Refining a nanobody against Babesia glutaredoxin-1

A tyrosine on a helix of Babesia glutaredoxin-1 marked the spot where all three binding loops of a starting nanobody met their target. Each round below mutated the best design so far, called the parent, and compared the result with it. All structures came from models, and their effects on binding were computed rather than measured.

Target sequence: METAEISAWINDHLAKSKVVVFSRSTCPYCVKASGILMGEAPSDVTIVDLDDNPNRPAIMEYFRETTGAATVPRVFIGGKFYGDCSKTVSTLQSGELRKALQNAGCHLK

Starting nanobody, numbered sequentially along the chain: QVQLVESGGGPVEAGGSLRLSCAASGRNVGVFAMAWFRQAPGKEREFLSVLRIPGGSTSIADSVKGRFTMSRDPAKITVYLQMNGLKPEDTAVYYCAAAQLITATSEEDFRKADDWGQGTQVTVSS

A model of the two together, with the target as the first chain:
């Protein structure tokens, strides 16, 4: 379980969907962020569940190193790290989330 | 946006050493690789080195191999450029750049990047 393999795995997900949420099913922040994103661009969102992933500790360390926190949700839009639940909520309210989704080529509802 | 702050430049005598730092900061910022470039007056920016943040692997330009080494702080998104055996031709403004795309690790990717620091001046006297 090497860093290069983790990076490739993440990149494969980011290449397949314009919005990717790395998530755990019992996390209320993950549920909230995913609900917001599904409400805005339902056909462009993939939720990647880490519950039963044996590589979860390495994936979370990768996120700590690259995004500053080993927490979920980790929201990516257009292949770039967007933020956590707090950023998703605040930028929905300000309108900046819809702009970010549109810039990534998402189909907005 | 990513804010990049270079430091550690200044005057130095030929044969001396300097250690430059570049810290990346910003709310909800993802940085996957960082690079050093330099630019002497009237010249194009010259690539020096790149470091992948996860795993810490580095690549360094032939022109400075053996004298310059890139490294990182494992606890934060900060990279260093250790410069030994400095020569007057190393006089330049040194810039760092950050890649926010997980796939951006090549020199060409950084040349297109929008995230650059303000630069730090290195002046090597004879």
């Amino acid at each position: 379980m090497e860093t290069a393999e983790i990076s490739a795995w993440i990149n494969d997900h980011l290449a397949k969907s314009k919005v990717v949420v790395f998530s755990r099913s019992t996390c209320p922040y993950c549920v909230k962020a995913s609900g917001i994103l599904m409400g805005e661009a339902p056909s462009d969102v993939t939720i990647v569940d880490l519950d039963d992933n044996p590589n979860r500790p390495a994936i979370m360390e990768y996120f700590r190193e690259t995004t500053g926190a080993a927490t979920v949700p980790r929201v990516f839009i257009g292949g770039k790290f967007y933020g956590d639940c707090s950023k998703t909520v605040s930028t929905l309210q300000s309108g900046e989330l819809r702009k970010a989704l549109q810039n990534a080529g998402c189909h907005l509802k | 946006q990513v804010q990049l702050v270079e430091s550690g430049g200044g005057p130095v005598e030929a044969g001396g050493s300097l250690r430059l730092s570049c810290a990346a900061s910003g709310r909800n910022v993802g940085v996957f690789a960082m690079a050093w470039f330099r630019q002497a007056p009237g010249k194009e920016r010259e690539f020096l080195s790149v470091l992948r943040i996860p795993g810490g692997s580095t690549s360094i330009a032939d022109s400075v191999k053996g004298r310059f080494t890139m490294s990182r702080d494992p606890a934060k998104i900060t990279v260093y450029l250790q410069m030994n055996g400095l020569k007057p031709e190393d006089t330049a403004v040194y810039y760092c750049a950050a890649a926010q795309l997980i796939t951006a690790t090549s020199e060409e990717d950084f040349r297109k990047a929008d995230d650059w620091g303000q630069g730090t001046q290195v002046t090597v006297s004879s």

That tyrosine, target Y62, touched the binder's F32 in CDR1, P54 in CDR2 and I102 in CDR3. Nearby, binder V31 made a backbone-to-backbone hydrogen bond with target T66, and the binder's framework R72 formed a salt bridge with target E65.

Round 1 introduced P54K and G55S in CDR2, and the binder was predicted to bind far less readily. The proline had rested against target Y62 and T66, while the glycine had grazed target T3 and E65. The variant could not be placed reliably. Proline restricts a backbone and glycine permits unusual turns, so either replacement may have reshaped the loop.

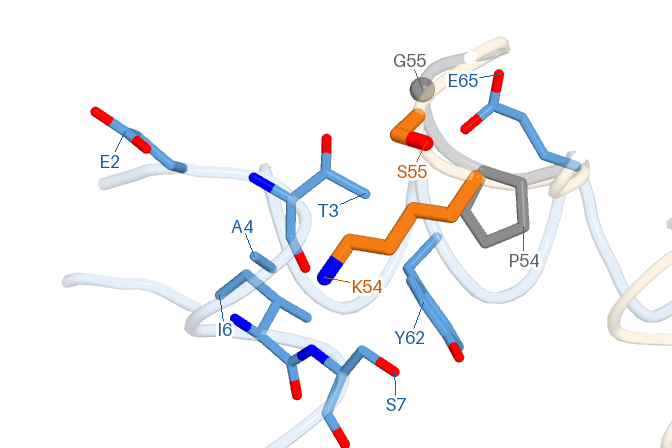
P54K and G55S laid onto the parent's pose, with old side chains gray, new ones orange and target residues, including T3, Y62 and E65, blue. In every panel, a dashed line is a polar contact in that particular model; the discussion ignores those that don't recur across predictions.

In round 2, the model said V31H in CDR1 greatly weakened the interface. Valine had held target T66 through its backbone, and with histidine no dependable pose emerged. Histidine offers the same backbone groups, which suggested that the side chain mattered indirectly, perhaps by positioning the loop.

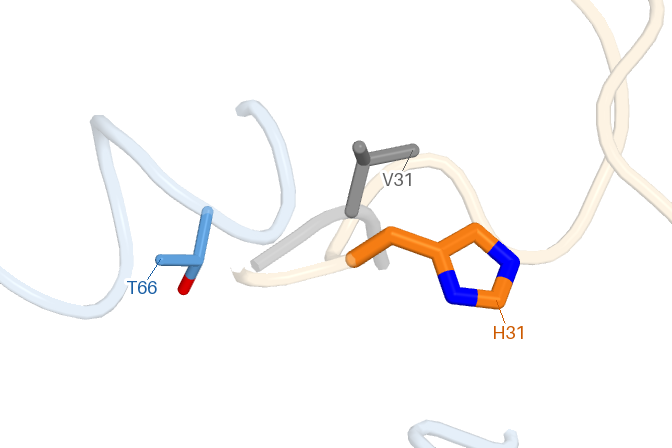
V31H laid onto the parent's pose beside target T66.

For the round 3 variant, P54F in CDR2 with I102L in CDR3, predicted binding stayed about the same. Phenylalanine kept proline's contact with target Y62 and traded T66 for T3, I6 and E61. Leucine stayed on target I10 and N11 but exchanged Y62 for L14. These hydrophobic replacements seemed to redistribute the packing without a net gain, and neither was carried forward.

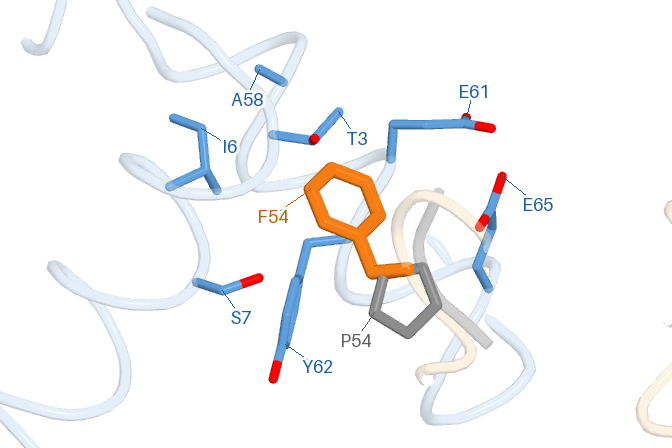
P54F among target T3, I6, E61 and Y62.

In round 4, N28R in CDR1 and I53H in CDR2 rendered the modelled binder far less sticky. Asparagine had lain against target G83 and K87, and isoleucine against target E65, but the new contacts were uncertain. Arginine may have been repelled by the positive K87, although its effect could not be separated from that of the histidine.

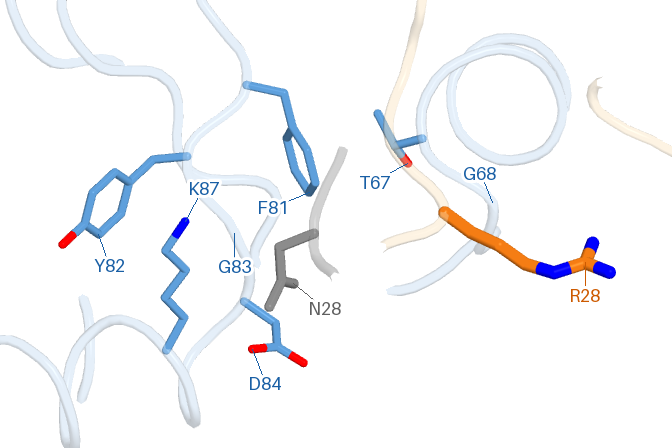
N28R superimposed on the parent's pose near target G83, D84 and K87.

The takeaway for round 5, G30L and F32L in CDR1, was that predicted binding deteriorated sharply. Glycine had skimmed target T66, T67 and F81, while phenylalanine had nestled against target Y62, T66 and F76. The variant found no convincing placement. Crowding at binder position 30 or loss of the aromatic ring at 32 could each have been responsible.

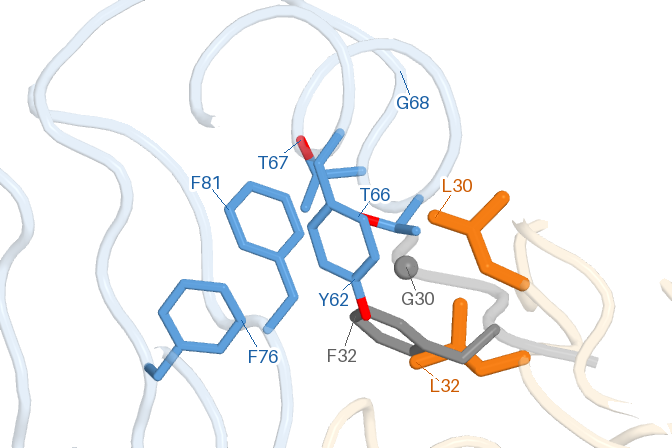
G30L and F32L with target Y62, T66, T67, F76 and F81.

In round 6, the binder with N28D and V31I in CDR1 was predicted to outbind the parent. Where asparagine had simply touched target G83 and K87, aspartate formed a salt bridge with K87, though it also sat near the target's negative D84. Isoleucine preserved the backbone hydrogen bond to target T66. The charge pairing was a plausible source of the gain, but the larger isoleucine may also have contributed. Both mutations passed into the new parent.

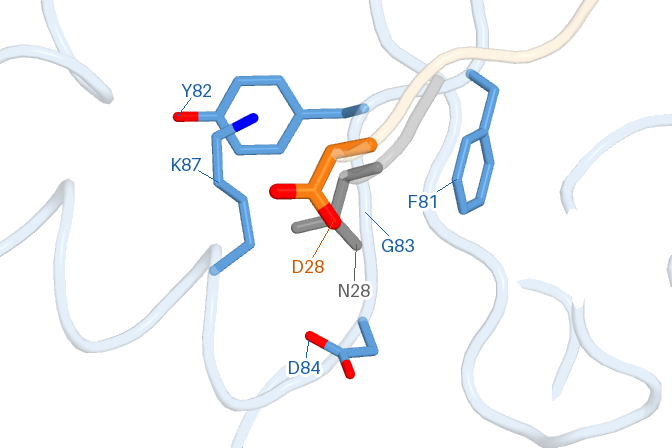
N28D beside target G83, D84 and K87.

Given G30I and I31F in round 7, the binder was expected to bind far less readily. In the parent, these CDR1 residues had brushed target T66, T67 and F81 and supplied the backbone bond to T66. No trustworthy arrangement emerged for the variant. Adjacent bulky side chains may have been too much for a loop lying so close to the target.

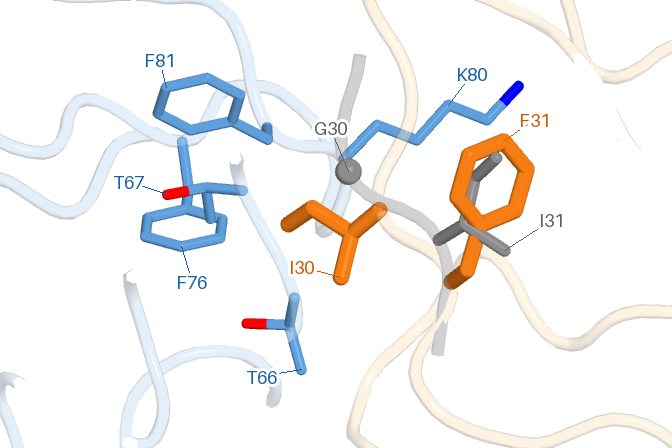
G30I and I31F near target T66, T67 and F81.

According to the model, round 8's Q100R in CDR3 severely weakened the interface. Glutamine had leaned on target K80, a strand residue, whereas the arginine variant had no well-defined pose. A neutral amide can sit comfortably beside lysine, so adding a positive charge there may have introduced repulsion.

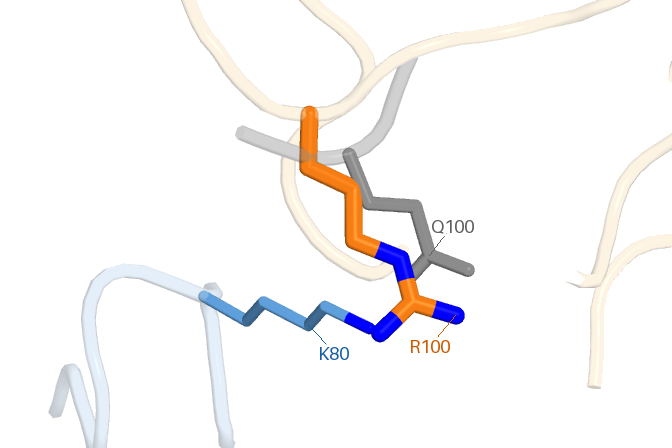
Q100R laid onto the parent's pose next to target K80.

For the D28Y variant of round 9, computed binding deteriorated greatly. This CDR1 mutation removed the carboxylate that had paired with target K87, and where the tyrosine settled was unclear. A large neutral ring was apparently a poor substitute for the salt bridge.

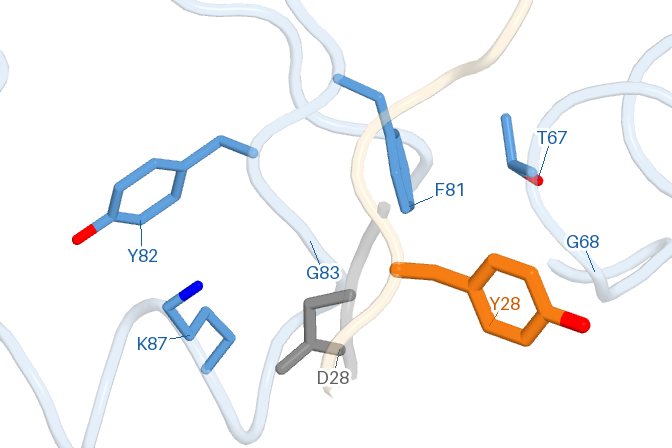
D28Y with target F81, Y82, G83 and K87.

In round 10, D28T made the binder much less sticky in the prediction. Threonine likewise could not form a salt bridge with target K87, and the pose was again unresolved. Because threonine is small, bulk alone could not explain both results at this position. The negative charge seemed worth keeping despite the nearby target D84.

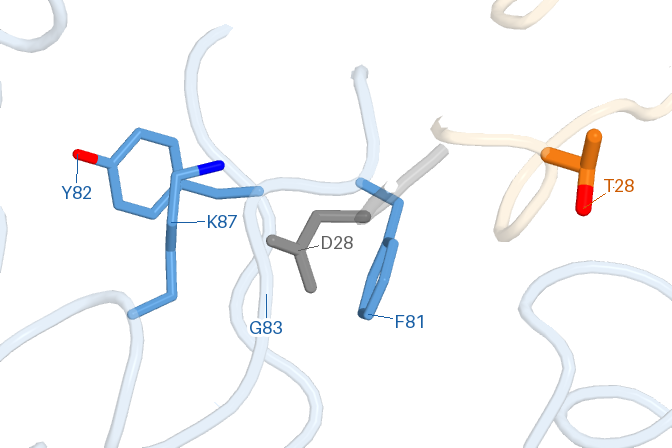
D28T superimposed on the parent's pose near target G83 and K87.

Round 11 combined G30I in CDR1 with P54I in CDR2, and the upshot was a steep fall in predicted binding. The parent's glycine had lightly met target T66, T67 and F81, and its proline had sat against target T3, Y62 and T66. With no reliable pose to inspect, crowding in CDR1 and loss of proline's rigidity both remained possible causes.

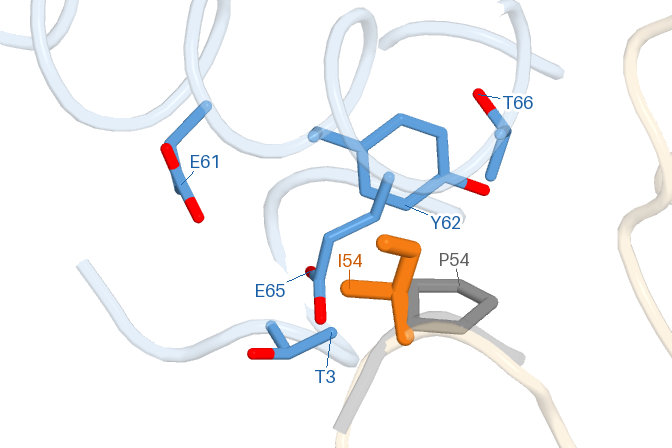
P54I laid onto the parent's pose among target T3, Y62 and T66.

In round 12, the binder with I53K in CDR2 was predicted to underperform the parent by a wide margin. Isoleucine had made only glancing contact with target E65 and T66, and the lysine variant could not be positioned with confidence. Those contacts did not explain so large a loss. A nearby glutamate was evidently no guarantee that a lysine would help.

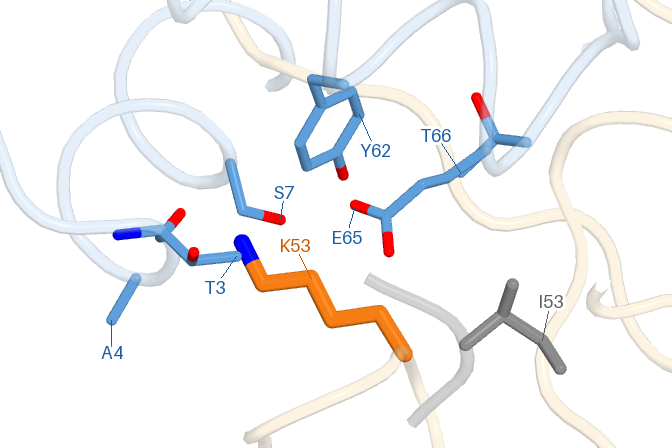
I53K superimposed on the parent's pose near target Y62, E65 and T66.

With I31L in round 13, the binder was computed to bind far less readily. The parent's backbone bond from CDR1 to target T66 gave way to an uncertain pose. Leucine matches isoleucine in size but branches one carbon farther from the backbone. Since valine and isoleucine both supported the bond, while histidine and leucine each fared badly, branching at the beta carbon may have held the backbone in a suitable shape.

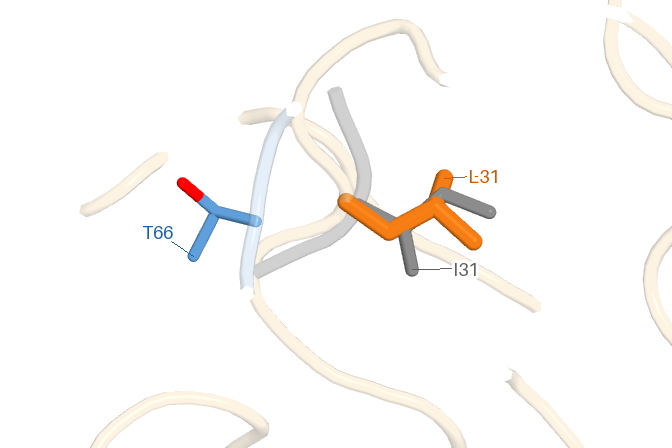
I31L laid onto the parent's pose beside target T66.

In round 14, the model indicated that F110L in CDR3 strengthened the interface. Neither side chain made a lasting contact with the target, so the contacts offered no explanation, though an indirect effect on the loop was conceivable. F110L joined N28D and V31I in the parent.

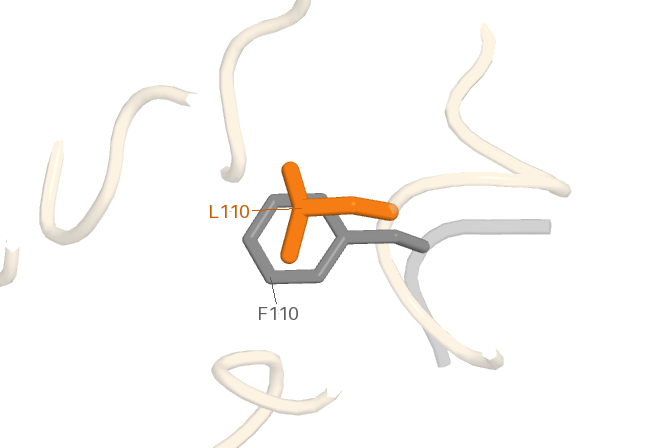
F110L, with no target residue close enough to be drawn.

For round 15's G30A variant, predicted binding improved. Where glycine in CDR1 had only skirted target T66, T67 and F81, alanine settled against T67 and F81. Elsewhere, binder I102 lost its contact with target Y62. A methyl group probably filled a small gap, which would also fit the poor results with leucine and isoleucine here, although those had always come with another mutation. G30A was carried forward.

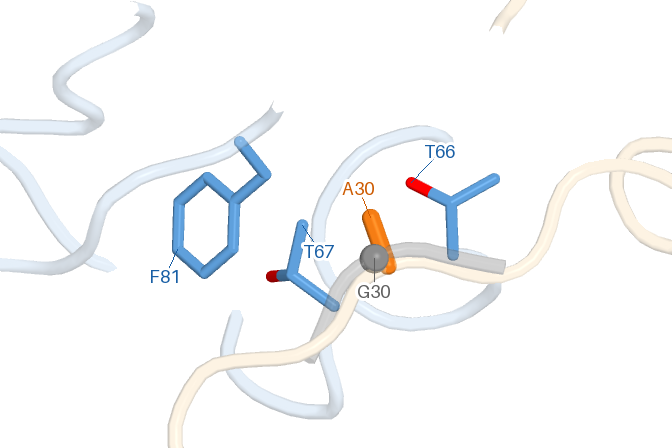
G30A with target T66, T67 and F81.

In round 16, I102Y in CDR3 left the modelled binder far less sticky. Isoleucine had fitted against S7, I10 and N11 on the target's N-terminal helix. Tyrosine kept target N11, reached L14 and G79, and hydrogen-bonded to the backbone of A15, but it gave up S7 and I10. Binder P54 also lost target T3. The new bond apparently could not make up for the displaced packing.

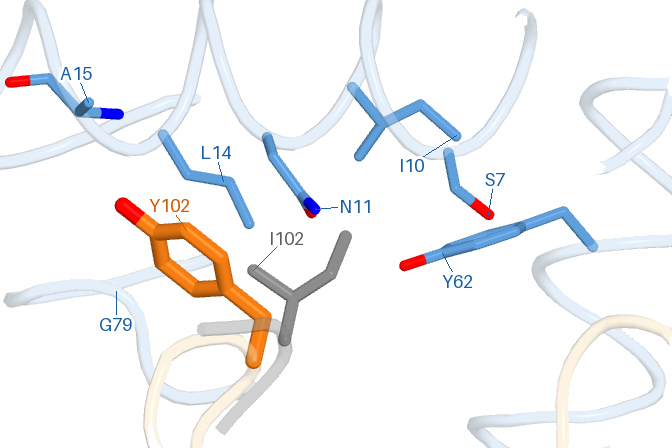
I102Y among target S7, I10, N11, L14, A15 and G79.

The takeaway for I102T in round 17 was a large drop in predicted binding. Of isoleucine's contacts with target S7, I10 and N11, threonine retained only N11, and binder P54 again parted from target T3. Threonine is also beta-branched but is smaller and polar, suggesting that this position depended on hydrophobic reach. The parent was retained.

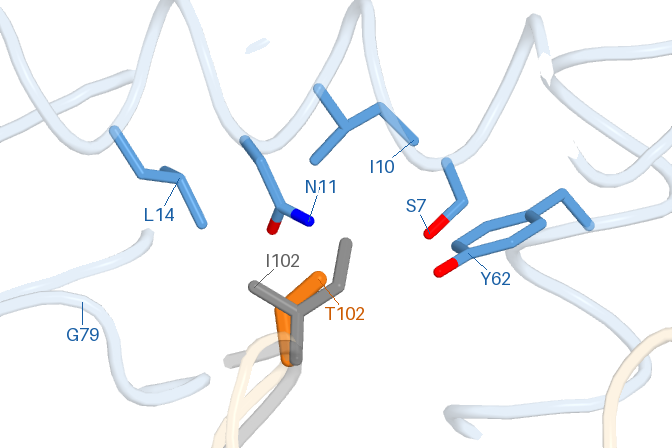
I102T near target S7, I10 and N11.

The best design overall came from round 15 and carried N28D, G30A, V31I and F110L. It was predicted to bind far better than the starting nanobody, and its interface was modelled with confidence.

Final sequence: QVQLVESGGGPVEAGGSLRLSCAASGRDVAIFAMAWFRQAPGKEREFLSVLRIPGGSTSIADSVKGRFTMSRDPAKITVYLQMNGLKPEDTAVYYCAAAQLITATSEEDLRKADDWGQGTQVTVSS

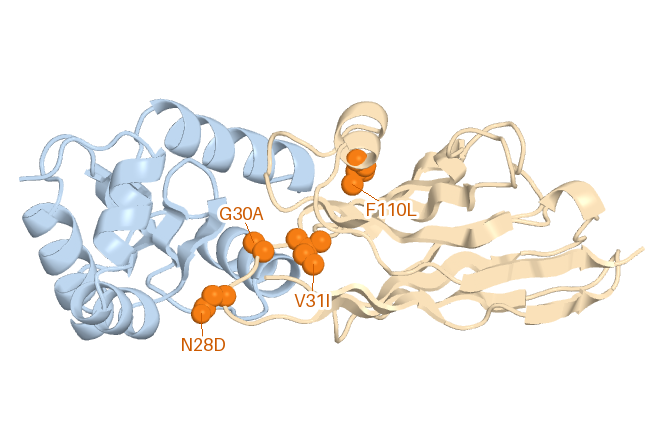
The whole final complex, with the target pale blue, the binder pale orange and the side chains that differ from the start as orange spheres.

Taken together, the predictions favored a closely fitted CDR1 on the binder: aspartate at 28 to pair with target K87, a small alanine at 30 against target T67 and F81, and a beta-branched hydrophobic residue at 31 with its backbone bonded to target T66. The target's helical patch of Y62, E65 and T66 was covered by binder F32, I53 and P54, while the binder's G55 backbone and R72 side chain engaged E65. In CDR3, the favored arrangement put the neutral Q100 and L101 against target K80 and a medium-sized aliphatic residue at 102 against the N-terminal helix. Leucine was preferred at 110 without any steady contact.

The predictions argued against giving up the binder's negative charge at 28, placing histidine or leucine at 31, adding positive charge at 53 or 100, and using tyrosine or threonine at 102. Bulky residues at 30 also looked unfavorable, though that evidence came only from paired mutations.